# Nanobody substitutions against a PC4 C-terminal domain protein

The target is a transcriptional coactivator p15 (PC4) C-terminal domain-containing protein from Planctomycetota, possibly a single domain of it.

Target sequence: MKPVHVIRLRGITASVFANIAETKNGDVTFHKVSMQRTYKDGSEFKTTSTFGRDDLPIVRLLTDRAWQFILDTEATRGREENSAE

Starting nanobody, numbered sequentially along the chain: QVQLVESGGGLVQAGGSLRLSCAASGRGSDFQTMGWFRQAPGKEREIVGAIRKKGGRTYYADSVRGRVTISRDYAQNTVYLQMNSLKPEDTAVYYCAAYDYPVPTLREAQRYNPYWGQGTQVTVSS

Predicted starting complex, target first:
Amino acid sequence: MKPVHVIRLRGITASVFANIAETKNGDVTFHKVSMQRTYKDGSEFKTTSTFGRDDLPIVRLLTDRAWQFILDTEATRGREENSAE
Amino acid sequence: QVQLVESGGGLVQAGGSLRLSCAASGRGSDFQTMGWFRQAPGKEREIVGAIRKKGGRTYYADSVRGRVTISRDYAQNTVYLQMNSLKPEDTAVYYCAAYDYPVPTLREAQRYNPYWGQGTQVTVSS
Repeated sequence: MKPVHVIRLRGITASVFANIAETKNGDVTFHKVSMQRTYKDGSEFKTTSTFGRDDLPIVRLLTDRAWQFILDTEATRGREENSAE
Repeated sequence: QVQLVESGGGLVQAGGSLRLSCAASGRGSDFQTMGWFRQAPGKEREIVGAIRKKGGRTYYADSVRGRVTISRDYAQNTVYLQMNSLKPEDTAVYYCAAYDYPVPTLREAQRYNPYWGQGTQVTVSS
């Protein structure tokens, strides 16, 4: 599954995923975020979900930006951007 | 390994019509939502519209509503954009977009990052 939004800075990545649940009243979209750090181990690039002290300001920034993306995407659902067509 | 290949762009007189095609191929190319974006010179890329696999529901941006139709041929794995009553302001590079999700709204389609085609130029002369 491809993330719907990705924010990256200095090897740290916030990936936003959408999950669509079918309900009695229609489809509901939920967003979830994965945080990863990419590092080089020998000749390979690897990922981890752990962060050192100096990574944490970047994690904070990317978490905030991912949160803003989700809020902006969800908060305007009452608008008629999903027009009947 | 997903490939989206647009065709059908070109030069057309104002008031004319044009049909764009986008053929999808590769693993996972049976997409839940497909659509079209456009980018005019000096402007941000904007959604034109999208079509969901489930139910064939279509969504269109206000700027093109009533002048475009999106359809899909599942046998050929191809999505089409029929554009009528073309205006010089429709001049743009048009991009095919495909989503792994059954995207429920035009806003989500605009904001989500799809798979992209390479684009095809449409030029509408006055």

All structures and outcomes here are unverified predictions from a structural model, not measurements.

## p.Pro104Gly

Binder Pro104, in CDR3, grazes target Ile20 and Thr29. Does binding get worse or better with p.Pro104Gly?

Result: Worse, most likely. Glycine keeps only a faint contact with Ile20, and binder Arg107 shifts its packing from target Thr76 to Asp72 and Thr73. Glycine's flexibility may loosen the loop. The starting design remains the parent sequence.

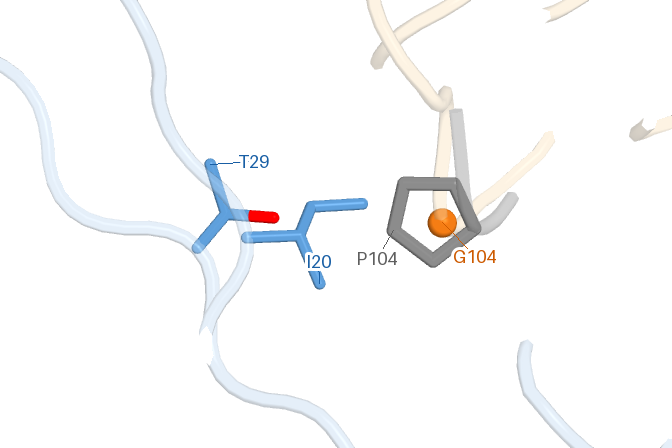
Binder p.Pro104Gly near target Ile20 and Thr29, with the old side chain gray, the new one orange and target residues blue. These views use one predicted model apiece and draw its polar contacts as dashes; the text goes by what most predictions agree on, which may be fewer bonds.

## p.Tyr59Phe/p.Tyr101Phe

Binder Tyr59, in CDR2, brushes target Glu85. Tyr101, in CDR3, rests on target Met1, Val4 and Ala18 and hydrogen-bonds to the Lys2 backbone. What does p.Tyr59Phe/p.Tyr101Phe do to complex formation?

Result: It is predicted to be about unaffected. Phe59 makes no lasting contact, while Phe101 lies against Val4, Ala18 and Ile20. Binder Asp100 and Phe101 lack the bonds to Lys2, and binder Glu108 loses its salt bridge to target Arg77. Nonpolar packing may compensate. The parent sequence stays.

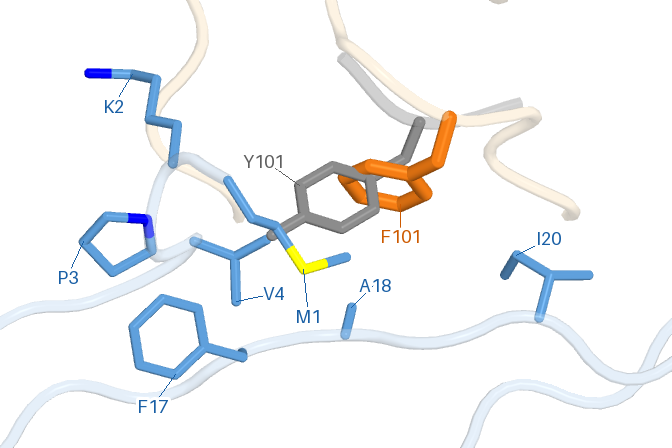
Binder p.Tyr101Phe near target Met1, Lys2, Val4, Ala18 and Ile20.

## p.Pro102Leu/p.Glu108Ala

In CDR3, binder Pro102 sits against target Ile20. Glu108 hydrogen-bonds to target Thr29, touches Thr73 and pairs with Arg77. Would p.Pro102Leu/p.Glu108Ala help or hurt the interaction?

Result: Hurt, the model predicts. No reliable binding arrangement emerges. Losing proline's rigidity or the bond to Thr29 could be responsible. Neither substitution is kept.

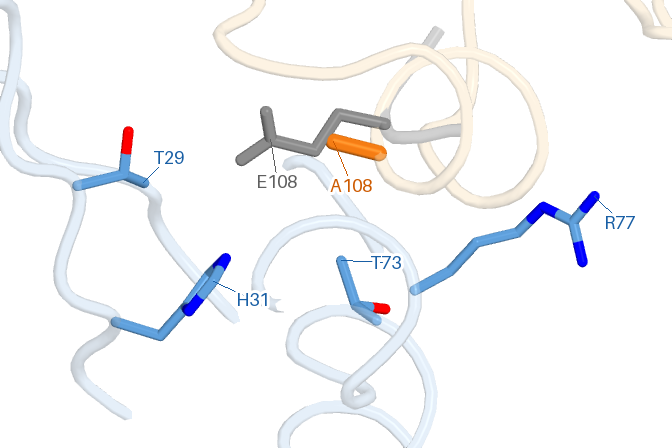
Binder p.Glu108Ala near target Thr29, His31, Thr73 and Arg77.

## p.Arg111Val/p.Pro114Gln

Binder Arg111 lies along Phe69 and Thr73 of the target's helix, hydrogen-bonding to Thr73. Pro114, also in CDR3, skims target Lys2. Is binding worse or better with p.Arg111Val/p.Pro114Gln?

Result: Most likely worse. The model cannot place this variant with confidence. Valine lacks arginine's reach and polar tip, though losing the proline may also matter. The parent sequence is unchanged.

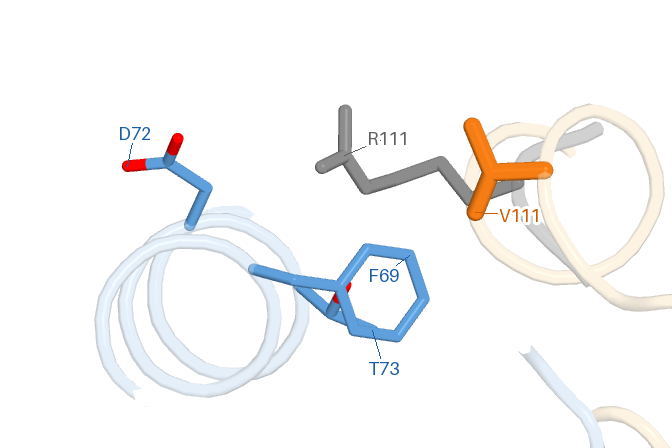
Binder p.Arg111Val near target Phe69, Asp72 and Thr73.

## p.Arg111Ser

How does complex formation respond to p.Arg111Ser, which changes only that arginine against target Phe69 and Thr73?

Result: It is predicted to be disfavoured, again with no dependable placement. Serine can form hydrogen bonds but is probably too short to reach and cover the helix. Arg111 stays.

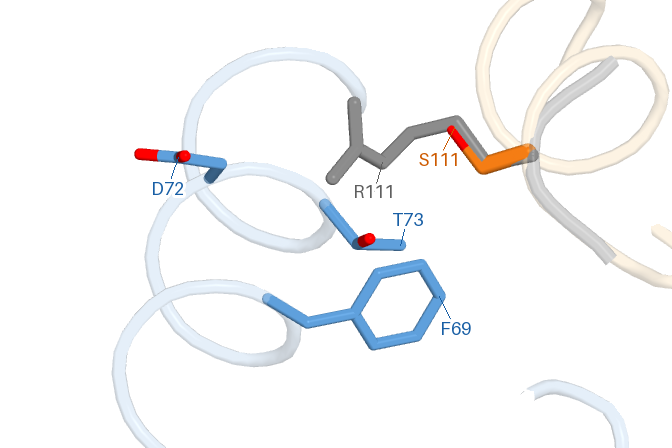
Binder p.Arg111Ser near target Phe69, Asp72 and Thr73.

## p.Pro104Arg

Would p.Pro104Arg, replacing the binder proline that lightly touches target Ile20 and Thr29, help or hurt?

Result: Neither, really, in the model. Arg104 packs against target Ile20, Asp27 and Val28 and hydrogen-bonds to Thr29 and the Asp27 backbone. However, binder Arg52 loses its salt bridge to Asp27, binder Asp100 releases target Lys2, and binder Arg107 trades packing on target Thr76 for Thr73. Gains and losses seem to cancel, and Pro104 stays.

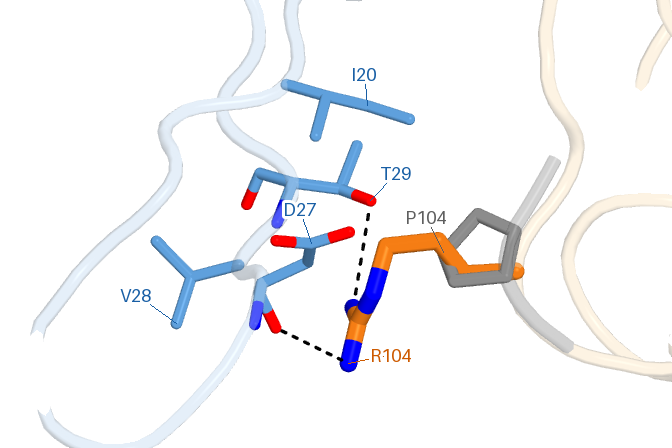
Binder p.Pro104Arg near target Ile20, Asp27, Val28 and Thr29.

## p.Thr105Gln/p.Tyr115Phe

In CDR3, binder Thr105 has no consistent target contact, and Tyr115 leans on target Lys2. Does p.Thr105Gln/p.Tyr115Phe make binding worse or better?

Result: Much worse, most likely. No convincing complex forms. The original contacts do not explain so large a drop, and neither substitution can be singled out. Both are discarded.

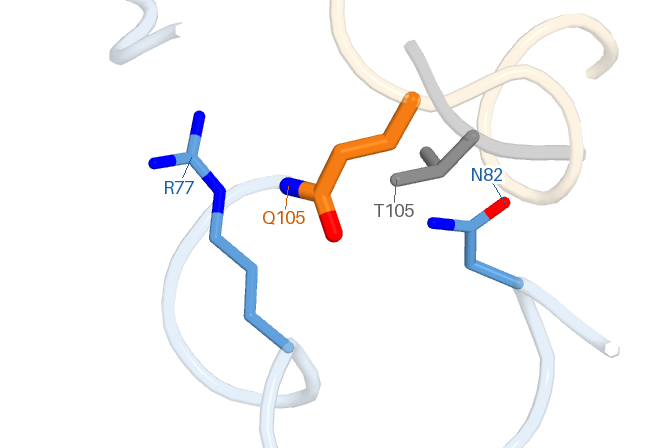
Binder p.Thr105Gln, overlaid on the parent sequence's pose, near target Arg77 and Asn82.

## p.Glu108Gln

Binder Glu108 contacts target Thr29, Thr73 and Arg77. What follows for complex formation when p.Glu108Gln removes its charge?

Result: Complex formation is predicted to be favoured. Gln108 keeps the hydrogen bond to Thr29 and packs against it, giving up Thr73 and the Arg77 salt bridge. Binder Arg107 and Tyr112 lose packing on target Thr76 and Phe69, respectively. Contacts alone do not explain the gain, but a neutral amide may be easier to bury than a carboxylate. This variant becomes the parent sequence.

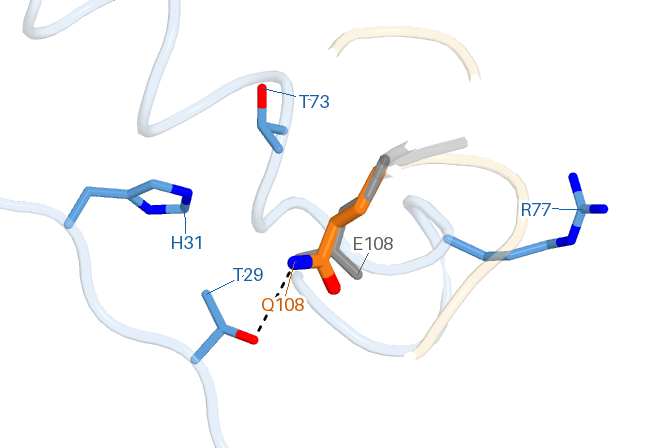
Binder p.Glu108Gln near target Thr29, His31, Thr73 and Arg77.

## p.Tyr101Ile/p.Arg107Lys

Binder Tyr101 now covers target Met1, Val4, Ala18 and Ile20 and bonds to the Lys2 backbone. Arg107, in CDR3, hydrogen-bonds to the backbone of target Asp72. Would p.Tyr101Ile/p.Arg107Lys help or hurt?

Result: Help, according to the model. Ile101 only grazes Val4, Ala18 and Ile20. Lys107 bonds to the backbones of target Asp72 and Ala75 and packs against Thr73. Binder Pro104 settles onto Ile20, and binder Tyr112 regains target Phe69. The smaller side chains may let the loop seat more closely, though their contributions are not separated here. Both enter the parent sequence.

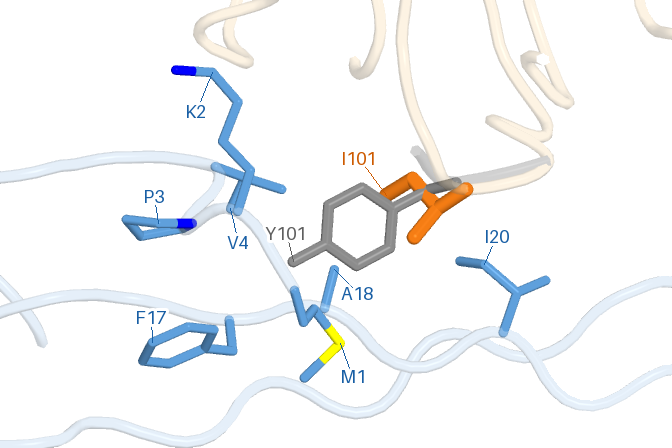
Binder p.Tyr101Ile near target Met1, Lys2, Val4, Ala18 and Ile20.

## p.Lys107Arg/p.Gln108Glu

Binder Lys107 holds target Asp72, Thr73 and Ala75, while Gln108 bonds to target Thr29. Is binding worse or better when p.Lys107Arg/p.Gln108Glu restores the starting residues?

Result: Worse, most likely. Arg107 only brushes target Asp72, Thr76 and Glu80. Glu108 keeps the Thr29 bond and touches Thr73, without a salt bridge. The lost backbone bonds or the unpaired charge could explain the decline. The parent sequence stays.

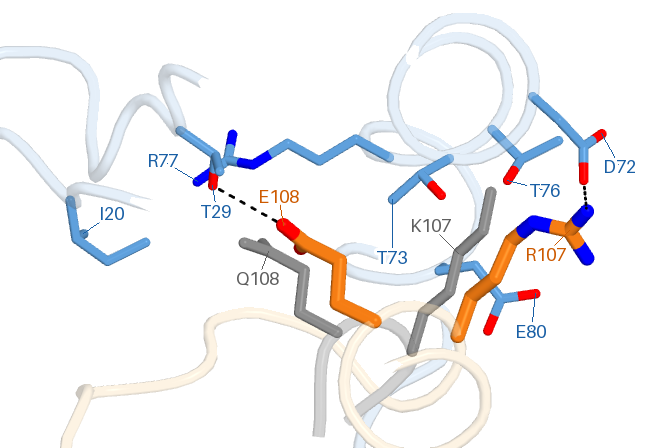
Binder p.Lys107Arg/p.Gln108Glu near target Thr29, Asp72, Thr73, Thr76 and Glu80.

## p.Pro102Val

Binder Pro102 rests on Ile20, in a target strand. What is the effect of p.Pro102Val on complex formation?

Result: It is predicted to be disfavoured. Valine still packs against Ile20, so contacts do not account for the loss. Proline's ring may hold CDR3 in a useful shape, which would also fit the earlier leucine-containing variant. Pro102 is retained.

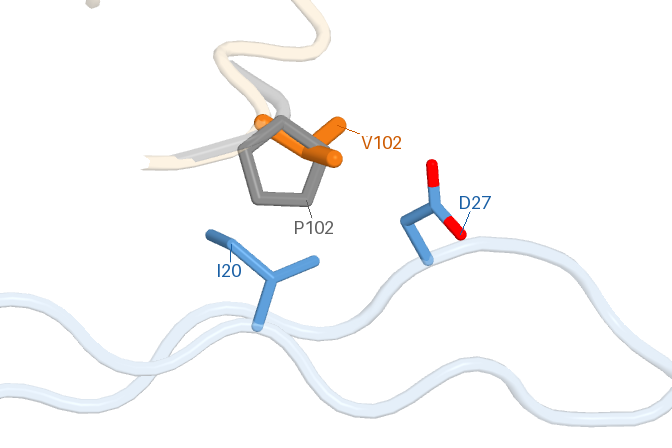
Binder p.Pro102Val near target Ile20 and Asp27.

## p.Arg111Tyr

Binder Arg111 now spans target Phe69, Asp72 and Thr73, hydrogen-bonding to Thr73. Would p.Arg111Tyr help or hurt?

Result: It is expected to hurt. Tyrosine covers the same residues without the hydrogen bond, and binder Lys107 loses its packing on Thr73. Taken with valine and serine, this suggests the position needs reach plus a flexible polar tip, perhaps positively charged beside Asp72. Arg111 remains.

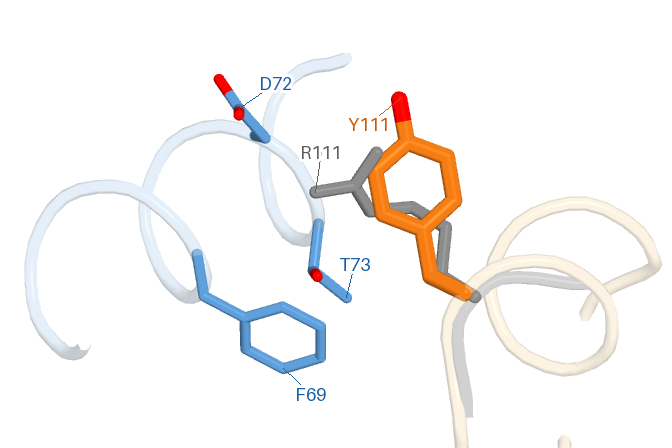
Binder p.Arg111Tyr near target Phe69, Asp72 and Thr73.

## p.Lys54Pro/p.Gln108Gly

Binder Lys54, in CDR2, forms a salt bridge with target Glu22, and Gln108 bonds to target Thr29. Does binding get worse or better with p.Lys54Pro/p.Gln108Gly?

Result: Far worse, most likely. Pro54 hardly reaches Glu22, Gly108 has no stable contact, and the nanobody shifts. Binder Ile101 gains packing on target Ile20, but binder Lys107 loses its hold on target Asp72, Thr73 and Ala75. Removing polar anchors from both loops probably lets the binder slip, with each one's share unknown. Neither substitution is kept.

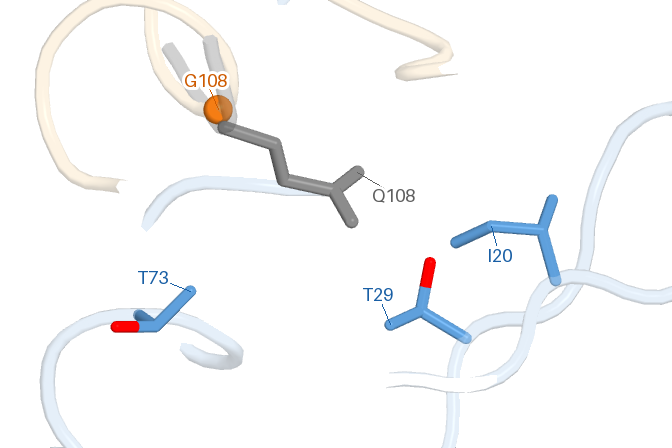
Binder p.Gln108Gly near target Ile20, Thr29 and Thr73.

## p.Tyr112Val

Binder Tyr112, in CDR3, packs against target Val4, Ala18 and Phe69 and hydrogen-bonds to His31. How does p.Tyr112Val affect complex formation?

Result: It is predicted to be strongly disfavoured, with no trustworthy placement. Valine probably cannot fill this nonpolar site between strands and helix, and it has no hydroxyl for His31. Tyr112 stays.

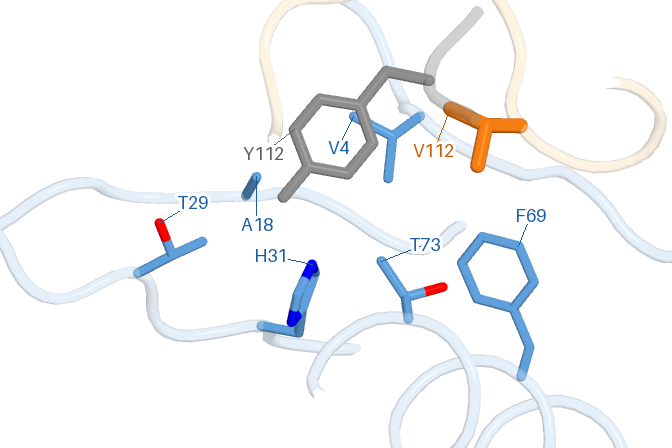
Binder p.Tyr112Val near target Val4, Ala18, His31 and Phe69.

## p.Lys107Pro

Binder Lys107 bonds to the backbones of target Asp72 and Ala75 and touches Thr73. Would p.Lys107Pro help or hurt?

Result: Hurt, in the model. Proline packs against target Thr76 and Glu80 instead. It cannot donate hydrogen bonds, so the backbone carbonyls near the helix end presumably lose a useful partner. The parent sequence is unchanged.

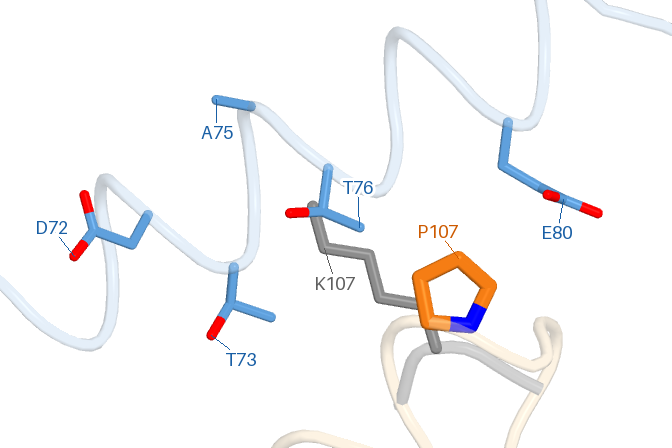
Binder p.Lys107Pro near target Asp72, Thr73, Ala75, Thr76 and Glu80.

## p.Lys107Arg

Is binding worse or better with p.Lys107Arg alone, at the same binder position facing target Asp72, Thr73 and Ala75?

Result: Most likely neither. Arginine retains only the Asp72 backbone bond, which apparently suffices. This points to p.Gln108Glu as the main cause of the earlier paired reversal's decline, and suggests that p.Tyr101Ile contributed to the gain it shared with p.Arg107Lys. Lys107 stays.

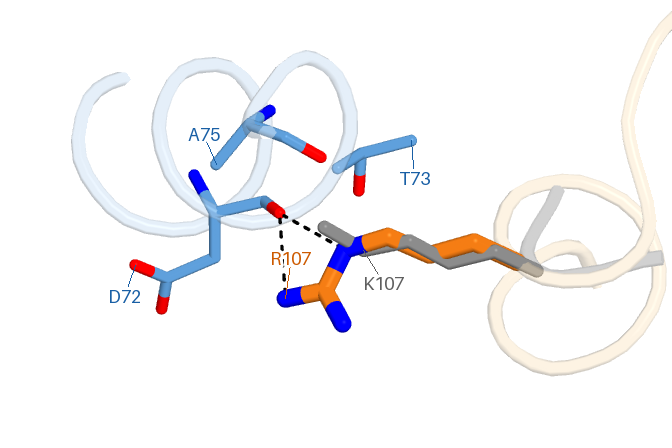
Binder p.Lys107Arg near target Asp72, Thr73 and Ala75.

## p.Arg52Ser/p.Ile101Gly

Binder Arg52, in CDR2, forms a salt bridge with target Asp27, while Ile101 lightly touches target Val4, Ala18 and Ile20. What does p.Arg52Ser/p.Ile101Gly do to complex formation?

Result: It is predicted to be strongly disfavoured, and no reliable arrangement is found. Serine removes the charge pairing, while glycine removes nonpolar cover and may loosen CDR3. Either could be responsible, and neither is kept.

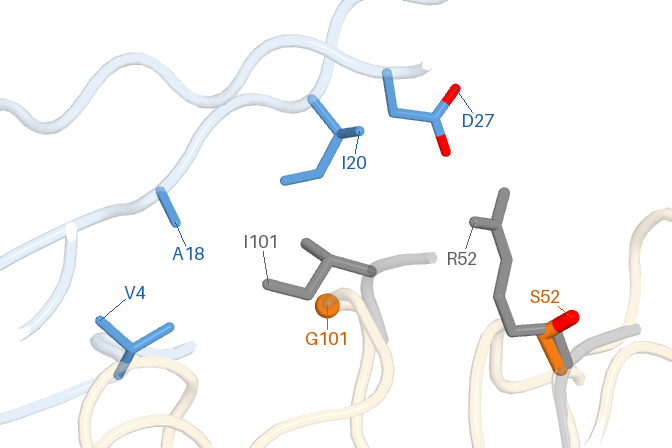
Binder p.Arg52Ser/p.Ile101Gly, overlaid on the parent sequence's pose, near target Val4, Ala18, Ile20 and Asp27.

## What this target wants from a binder

The best design carries p.Tyr101Ile/p.Arg107Lys/p.Glu108Gln. It is predicted to bind far better than the starting nanobody, with moderate confidence in the modelled interface.

Final sequence: QVQLVESGGGLVQAGGSLRLSCAASGRGSDFQTMGWFRQAPGKEREIVGAIRKKGGRTYYADSVRGRVTISRDYAQNTVYLQMNSLKPEDTAVYYCAAYDIPVPTLKQAQRYNPYWGQGTQVTVSS

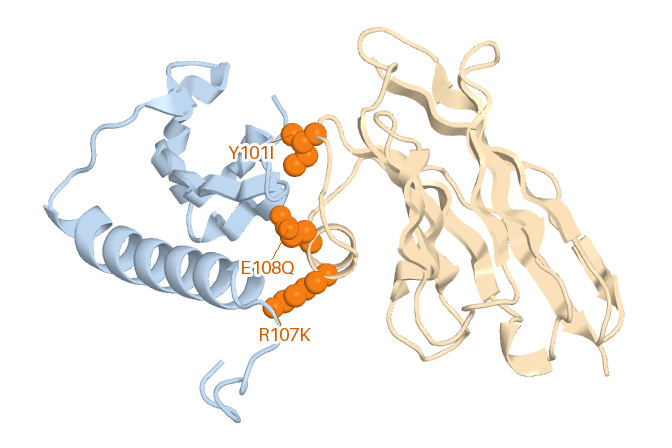
The final complex, with the target pale blue, the binder pale orange and side chains that differ from the start as orange spheres.

The predictions favour a CDR3 that spans the target's strands and helix. Binder Tyr112 supplies an aromatic ring against target Val4, Ala18 and Phe69 and a hydroxyl for His31. Binder Arg111 provides a long, polar side chain along Phe69, Asp72 and Thr73. Position 107 suits lysine or arginine donating to the target backbone at Asp72, and position 108 suits neutral glutamine bonding to target Thr29.

Near target Ile20, the predictions favour proline at binder position 102, proline or arginine at 104, and a nonpolar residue at 101, where isoleucine is enough. Binder Asp100, Asn113 and Tyr115 hold target Lys2 and Val4, while Arg52 and Lys54 pair with target Asp27 and Glu22, though none of these binder residues is varied alone.

The predictions argue against short side chains at binder positions 111 and 112, tyrosine at 111, replacing Pro102, glycine at 104, proline at 107 and a negative charge at 108. Extra contacts do not by themselves improve predicted binding, and a salt bridge can be worth giving up.